How do you cover a stretch of greasy helical surface while also satisfying the charges along its edge? That is the problem posed by this site on a cyanobacterial ArsR-family transcriptional regulator.

Target: MPSSNLSGMLTCFRALSDPIRLNVINLLQEKEMCVGDICLALKIAQPKLSFHLRVLRESGLLQTRQEGRWIYYRLNPLQFQALIESLAQSASD

Starting 90-residue minibinder: SPYPLVVEMIIEGEEDDEAAQAAEAEELRAAAEAPNGDDFLDVALAKGLKVTVTITLRDENGKTRRATVTMSLDKNGELEVKHEVEEENN

Predicted starting complex, target first:
């Protein structure tokens, strides 16, 4: 298997292997949210949350949209689908 | 939710004592919260714990797929990854 495909899968699972990041993902299932709203919902300081959001965005599991001065985060369902598909193909090997 | 995605994490160790398990969980949480602290997964793996992440996703055709990945360190300290994917129609 190409190393980049395996590396991408591991990056995603490392991003998912944190209780704060899982809470972020579960929170975003309803709608996109800006950083401030996520901080309030999870009761987490913004610098700490911003670190976790960056990890999730760099893994491709989250996407951003800028509206004026606000940045909104949302789930990237295509990345979750691609991750499961990659695992299914690796299992068949 | 209109997007039935479920992601869950289970952490398993050799400790059966609830007080020891609670202390272990608190230590992991504290390590993850430190300003320059270690990654949560790295700390859990270094303590000999198994970390299992399960992703359940339902597509537009009603097909549910579940991927489970278990991560641990083997006897040589190398990352061991096991995975399973299940599919079902509703």

All structures and binding effects here are computed, and none has been checked experimentally. Each round applies swaps to the parent, meaning the best binder so far.

### Round 1: V7R+L57I

Binder loop residue V7 rests on target L16 and L22, while strand residue L57 covers target F80, Q81 and I84. The variant comes out behind in the prediction. R7 finds no steady partner and I57 loses Q81. Arginine probably suits the leucine patch poorly, though either swap could be responsible.

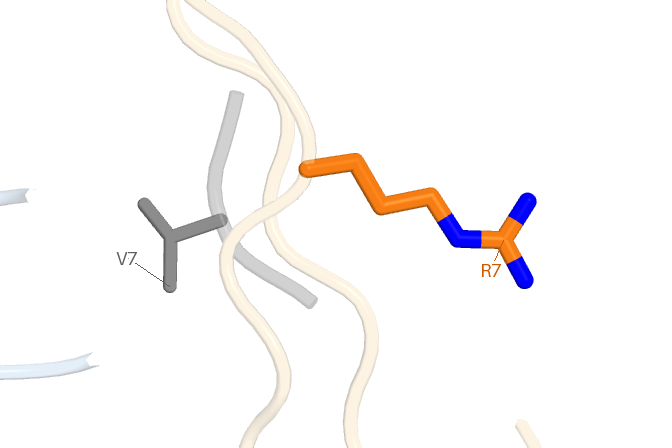
V7R, with the old binder overlaid on the new pose and no target residue close enough to draw (old side chains are gray, new ones orange, and target residues, where present, blue). Here and below, any dashes link polar atoms that lie close in one sampled model; the text goes by what most predictions agree on, which may be fewer bonds.

### Round 2: A67G+H83Y

On the binder's strands, A67 touches target I84, and H83 meets target L87, S90 and A91. The prediction is essentially unchanged. Y83 also reaches target L6 and M9, perhaps offsetting a lost hydrogen bond to the A91 backbone and glycine's scant packing.

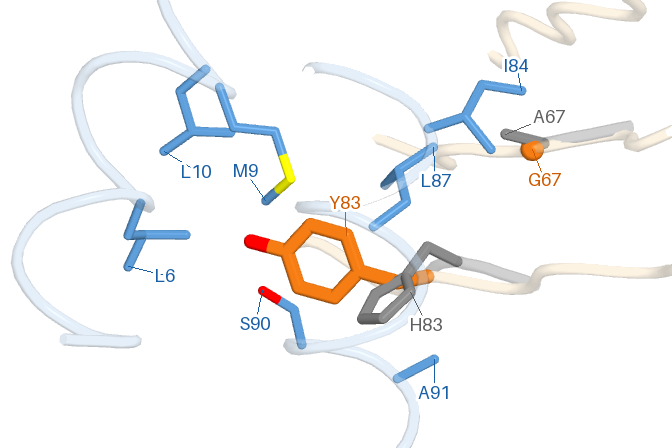
A67G+H83Y beside target L6, M9, I84, L87, S90 and A91.

### Round 3: Y3L+F40R+V53A

Binder Y3 has no steady partner, helical F40 lies on target D18 and P19, and strand residue V53 covers target F13, L16 and S17. The predicted effect is strongly negative, and no reliable pose emerges. Removing an aromatic ring while shrinking valine may cost too much nonpolar surface.

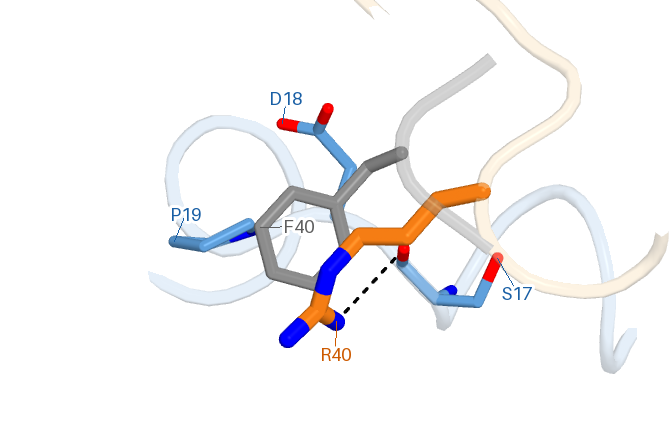
F40R with target S17, D18 and P19.

### Round 4: V6P+F40Y

Binder loop residue V6 makes no lasting contact, and F40 sits on target D18 and P19. This pair comes out ahead in the prediction and becomes the parent.

Y40 keeps the ring's contacts and P6 meets target Q29. Binder P2 gains target Q81 and Y3 gains target L75 and P77, while binder L5 releases Q29 and F80. Proline restricts the backbone and may reshape the loop usefully, but tyrosine could contribute too.

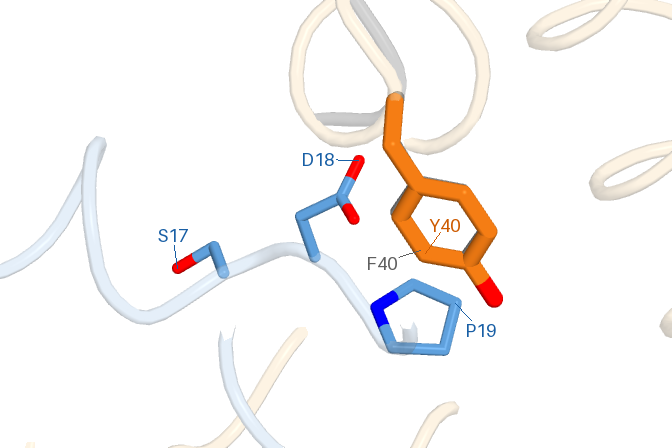
F40Y next to target S17, D18 and P19.

### Round 5: P4D+Y40F+H83Y

In the parent, P4 covers target P77 and F80, Y40 covers target D18 and P19, and H83 contacts target L87. By the model, the variant is much less likely to bind. D4 only grazes target Q29, while both new rings stay in contact. A charge beside a nonpolar patch is the likeliest problem.

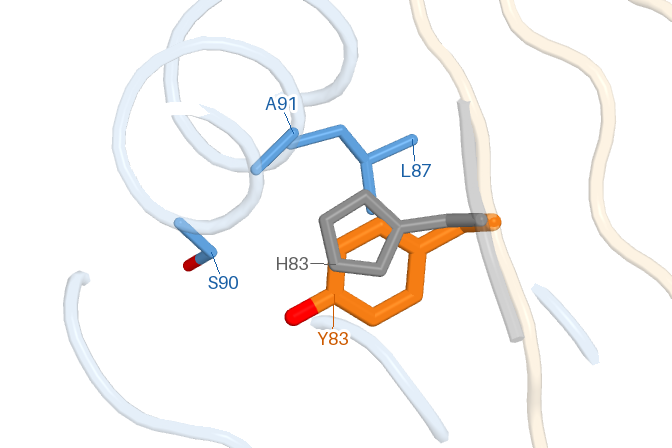
H83Y alongside target L87, S90 and A91.

### Round 6: P4V+E8D

Binder P4 sits on target P77 and F80, and strand residue E8 just brushes target L22. The prediction is about level, so the parent stays. V4 adds target L75 and a backbone hydrogen bond to target Q29, but binder Y3 leaves L75 and P77, suggesting an even trade. D8 remains peripheral.

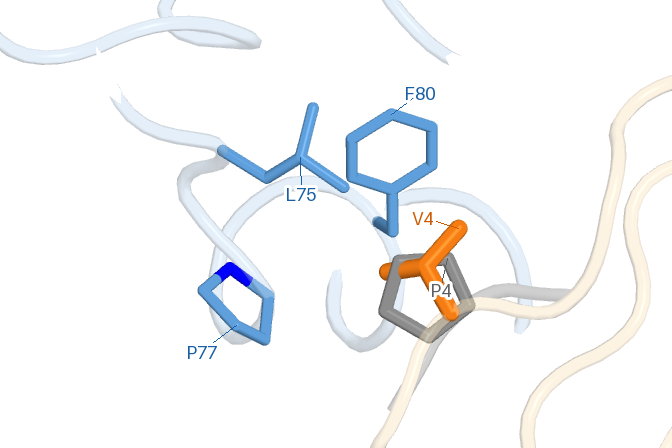
P4V with target L75, P77 and F80.

### Round 7: E8K+N36D+E88S

Binder E8 skims target L22, while N36 and E88 have no steady target partners. The predicted effect is neutral. The replacements add no contacts, so these charges probably lie too far out to matter much.

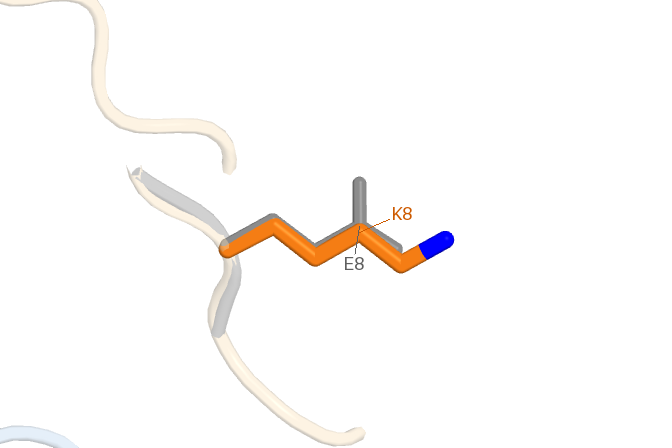
E8K, with no target residue near enough to draw.

### Round 8: S1H+L41N+M71L

Binder S1 grazes target Q81, helical L41 leans on target R14 and S17, and strand residue M71 touches target F13. The variant is far inferior by the score and cannot be placed confidently. Small, polar asparagine may fail to replace leucine's packing, although the other swaps cannot be excluded.

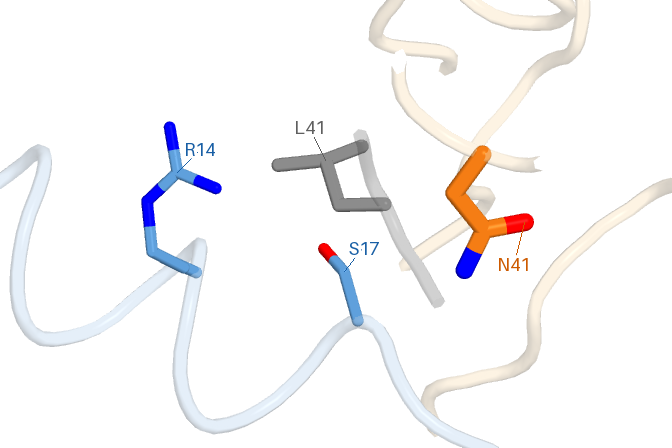
L41N overlaid on the parent's pose, near target R14 and S17.

### Round 9: Y3F+P4A+L57F

Binder Y3 and P4 together cover target L75, P77 and F80, and L57 spans target F80, Q81 and I84. This combination falls far behind in the prediction. F3 keeps its partners, but A4 leaves the patch and F57 retains only I84. Alanine may be too small, and phenylalanine the wrong shape.

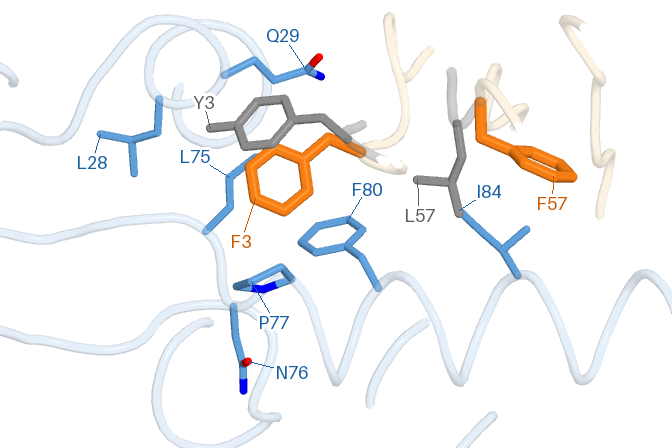
Y3F+L57F among target L75, P77, F80 and I84.

### Round 10: S1A+I55K

Binder S1 hardly reaches target Q81, whereas strand residue I55 nestles against target L83 and I84. Binding becomes much less likely by the model, with no dependable pose. The probable cause is lysine's charge, which is costly to bury among hydrocarbons.

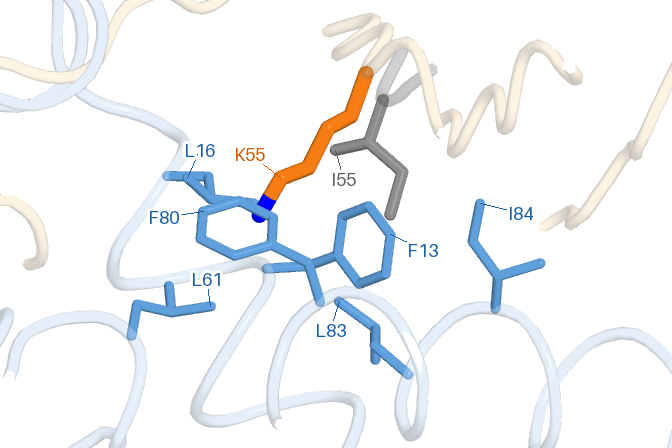
I55K overlaid on the parent's pose, amid target F13, L16, F80, L83 and I84.

### Round 11: P4W+L57I+V69F

Binder P4 and L57 both contact target F80 and its neighbors, and strand residue V69 bridges target F13 and L87. The predicted effect is sharply negative. W4 adds target Q29 and L75, I57 keeps its partners, and F69 trades L87 for target L16. Binder P2, Y3 and P6 each lose a contact, so the extra bulk may disturb the fit.

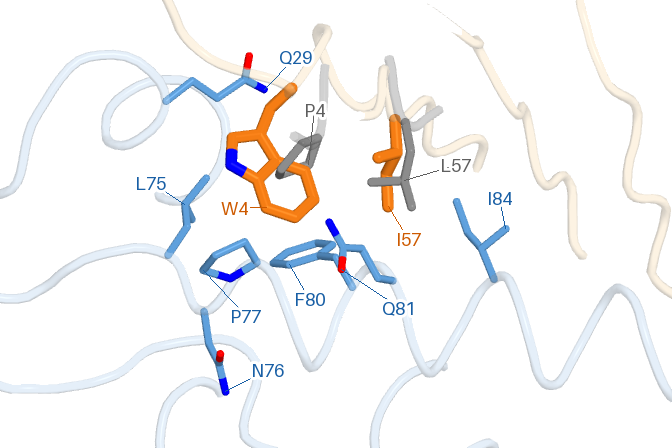
P4W+L57I with target Q29, L75, P77, F80, Q81 and I84.

### Round 12: M9V+R65E

On the binder's strands, M9 stretches across target S17, D18, P19 and L22, and R65 forms a salt bridge with target E85. The result is greatly inferior by the score. V9 reaches only L22, and E65 keeps target I84 but loses the bridge. Shorter reach and charge repulsion could both contribute.

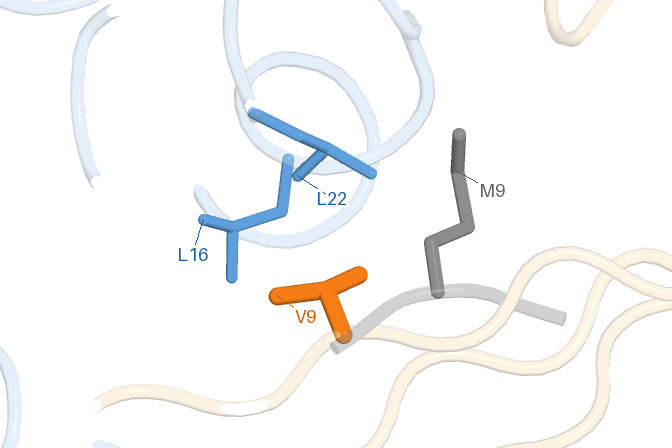
M9V near target L16 and L22, with the old binder overlaid on the new pose.

### Round 13: Y3M+L41E

Binder Y3 rests on target L75 and P77, and L41 on target R14 and S17. The pair lands far behind in the prediction. The binder docks differently, with M3 at target Q81 and E85 and E41 at target F51. Despite the nearby arginine, an acid seems a poor substitute for leucine's packing.

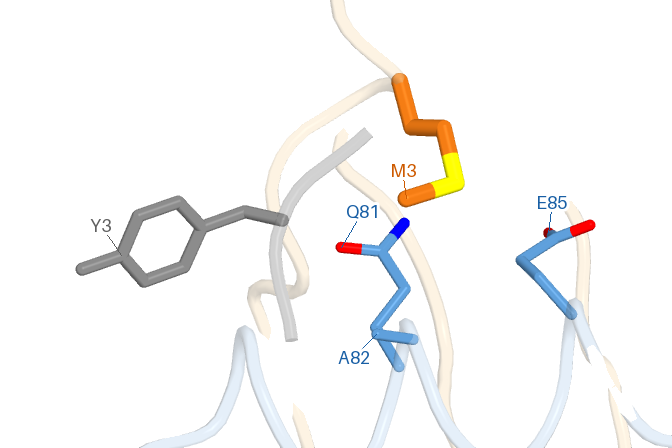
Y3M by target Q81, A82 and E85, with the old binder overlaid on the new pose.

### Round 14: M9K+L41K+L57Q

Binder M9 and L41 both meet the target around S17, while L57 covers the target's F80 patch. The model makes this variant far less likely to bind and finds no convincing pose. All three swaps make nonpolar contacts polar, and target R14 may also repel K41.

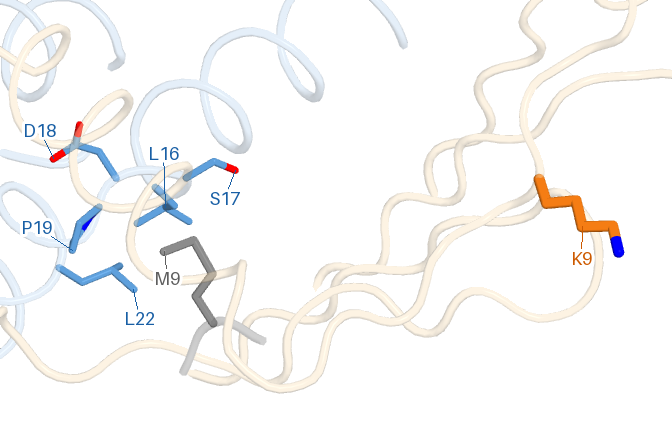
M9K overlaid on the parent's pose, beside target L16, S17, D18, P19 and L22.

### Round 15: P2N+P4V+E33D

Binder P2 touches target Q81, P4 covers target P77 and F80, and helical E33 pairs with target K48. The predicted effect is positive, making this the new parent.

N2 hydrogen-bonds to Q81, V4 again adds target L75 and a backbone bond to target Q29, and D33 keeps the salt bridge. Binder R29 also gains target D18 and I20. Since P4V made no difference alongside E8D, the gain probably depends on its companions here.

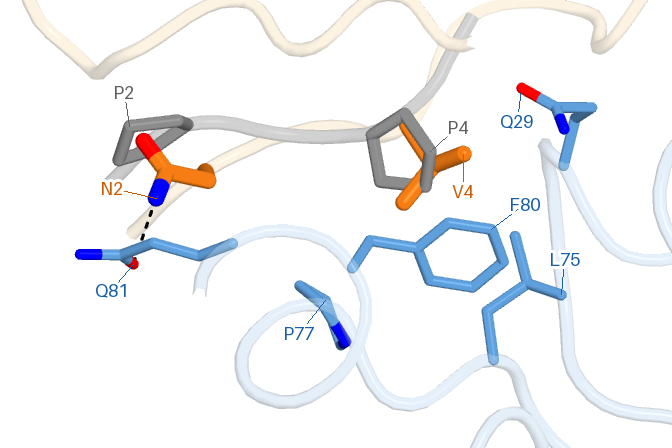
P2N+P4V with target Q29, L75, P77, F80 and Q81.

### Round 16: N2W+V85I

Binder N2 hydrogen-bonds to target Q81, and strand residue V85 touches target L87 and A88. The variant roughly ties by the score and is not kept. W2 lies against Q81, perhaps replacing the bond with packing, while I85 holds only L87.

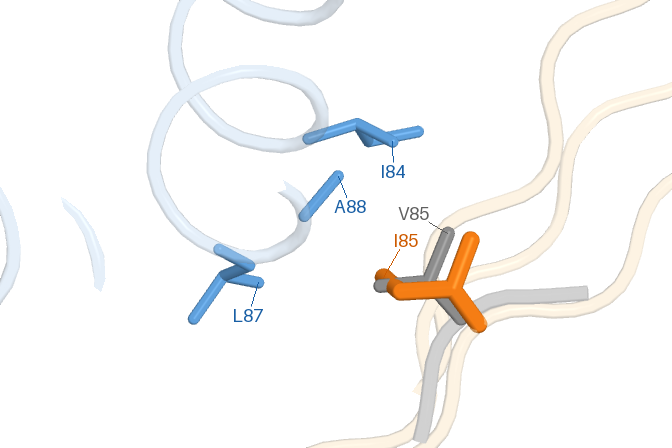
V85I near target I84, L87 and A88.

### Round 17: Y40H+L57I

Binder Y40 covers target D18 and P19, and L57 meets target F80, Q81 and I84. The pair is inferior by the score. Both positions keep their partners and H40 adds a hydrogen bond to the target S17 backbone, so local contacts do not explain it. Binder R29's loss of target D18 and I20 may matter.

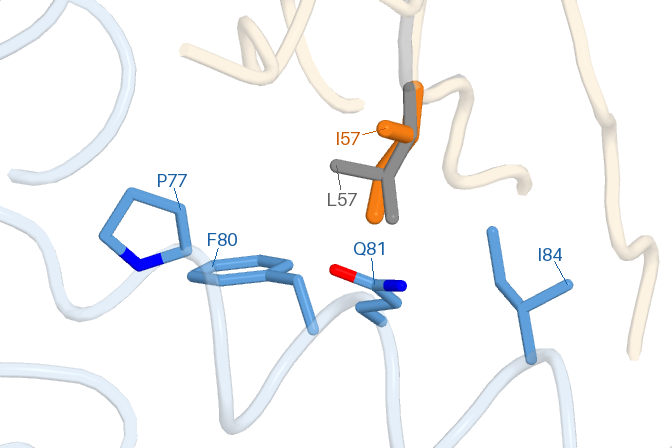
L57I beside target P77, F80, Q81 and I84.

### Round 18: V4Y+E8L+M71G

Binder V4 engages target Q29, L75, P77 and F80, E8 skims target L22, and M71 touches target F13. The prediction puts this variant behind. Y4 leaves the patch, L8 stays peripheral, and G71 scarcely reaches F13. Lost packing at either end is a plausible cause.

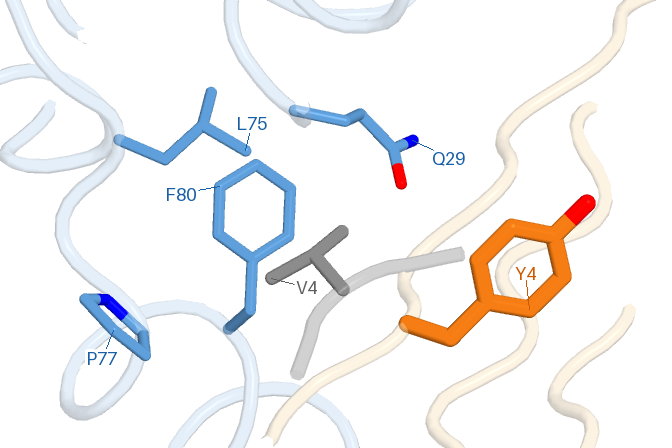
V4Y with target Q29, L75, P77 and F80.

### Round 19: D39N+Y40R+A67Y

Binder loop residue D39 forms salt bridges with target R14 and R21, Y40 covers target D18 and P19, and A67 touches target I84. The predicted effect is heavily negative. N39 loses both bridges, R40 trades D18 for target S17, and Y67 still touches I84. Removing an acid and adding a base near two arginines is probably unfavorable.

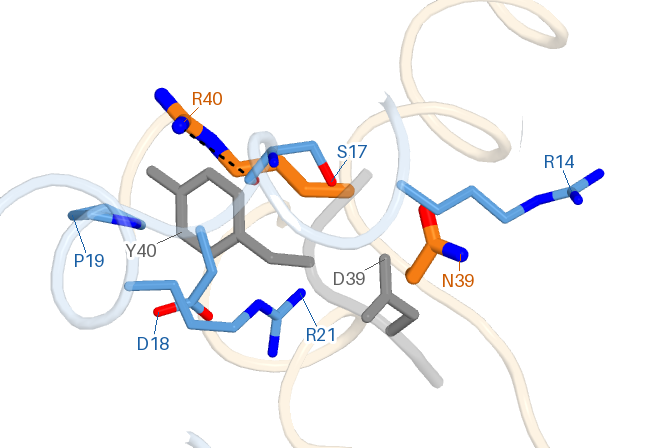
D39N+Y40R among target R14, S17, D18, P19 and R21.

### What the predictions favor

The best design comes from round 15 and carries P2N+P4V+V6P+E33D+F40Y. It is far ahead of the start in the prediction, with a confidently modeled interface.

Final binder: SNYVLPVEMIIEGEEDDEAAQAAEAEELRAAADAPNGDDYLDVALAKGLKVTVTITLRDENGKTRRATVTMSLDKNGELEVKHEVEEENN

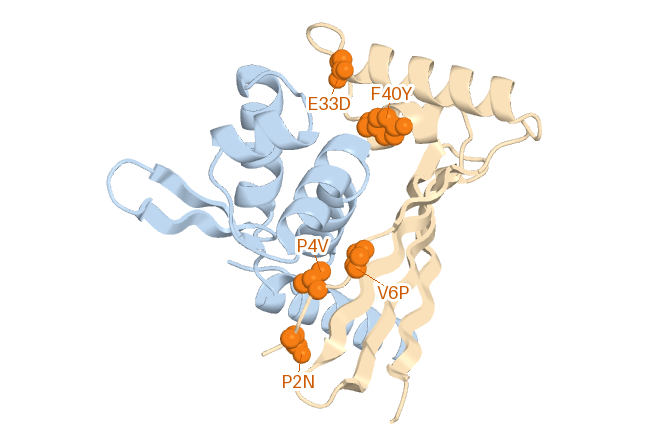
The final complex, with the target pale blue, the binder pale orange and side chains that differ from the start as orange spheres.

Because the swaps came in groups, preferences at single positions are inferences. The predictions favor a nonpolar binder sheet, with V53, I55, L57, V69 and M71 facing target F13, L16 and the helix from F80 to L87. Around target S17 and P19, they favor a long nonpolar side chain at binder position 9, tyrosine or phenylalanine at 40, and leucine at 41. In the binder's opening loop, compact valine or proline at 4 fares best, alongside proline at 6.

At the rim, the favored design pairs binder D39 and D42 with target R14, D39 also with R21, and binder R29, D33 and R65 with target D18, K48 and E85 respectively. Binder positions 8, 36 and 88 look tolerant. The predictions argue against putting charges on the nonpolar contacts, adding large rings at 4, 57 or 69, or giving up the salt bridges.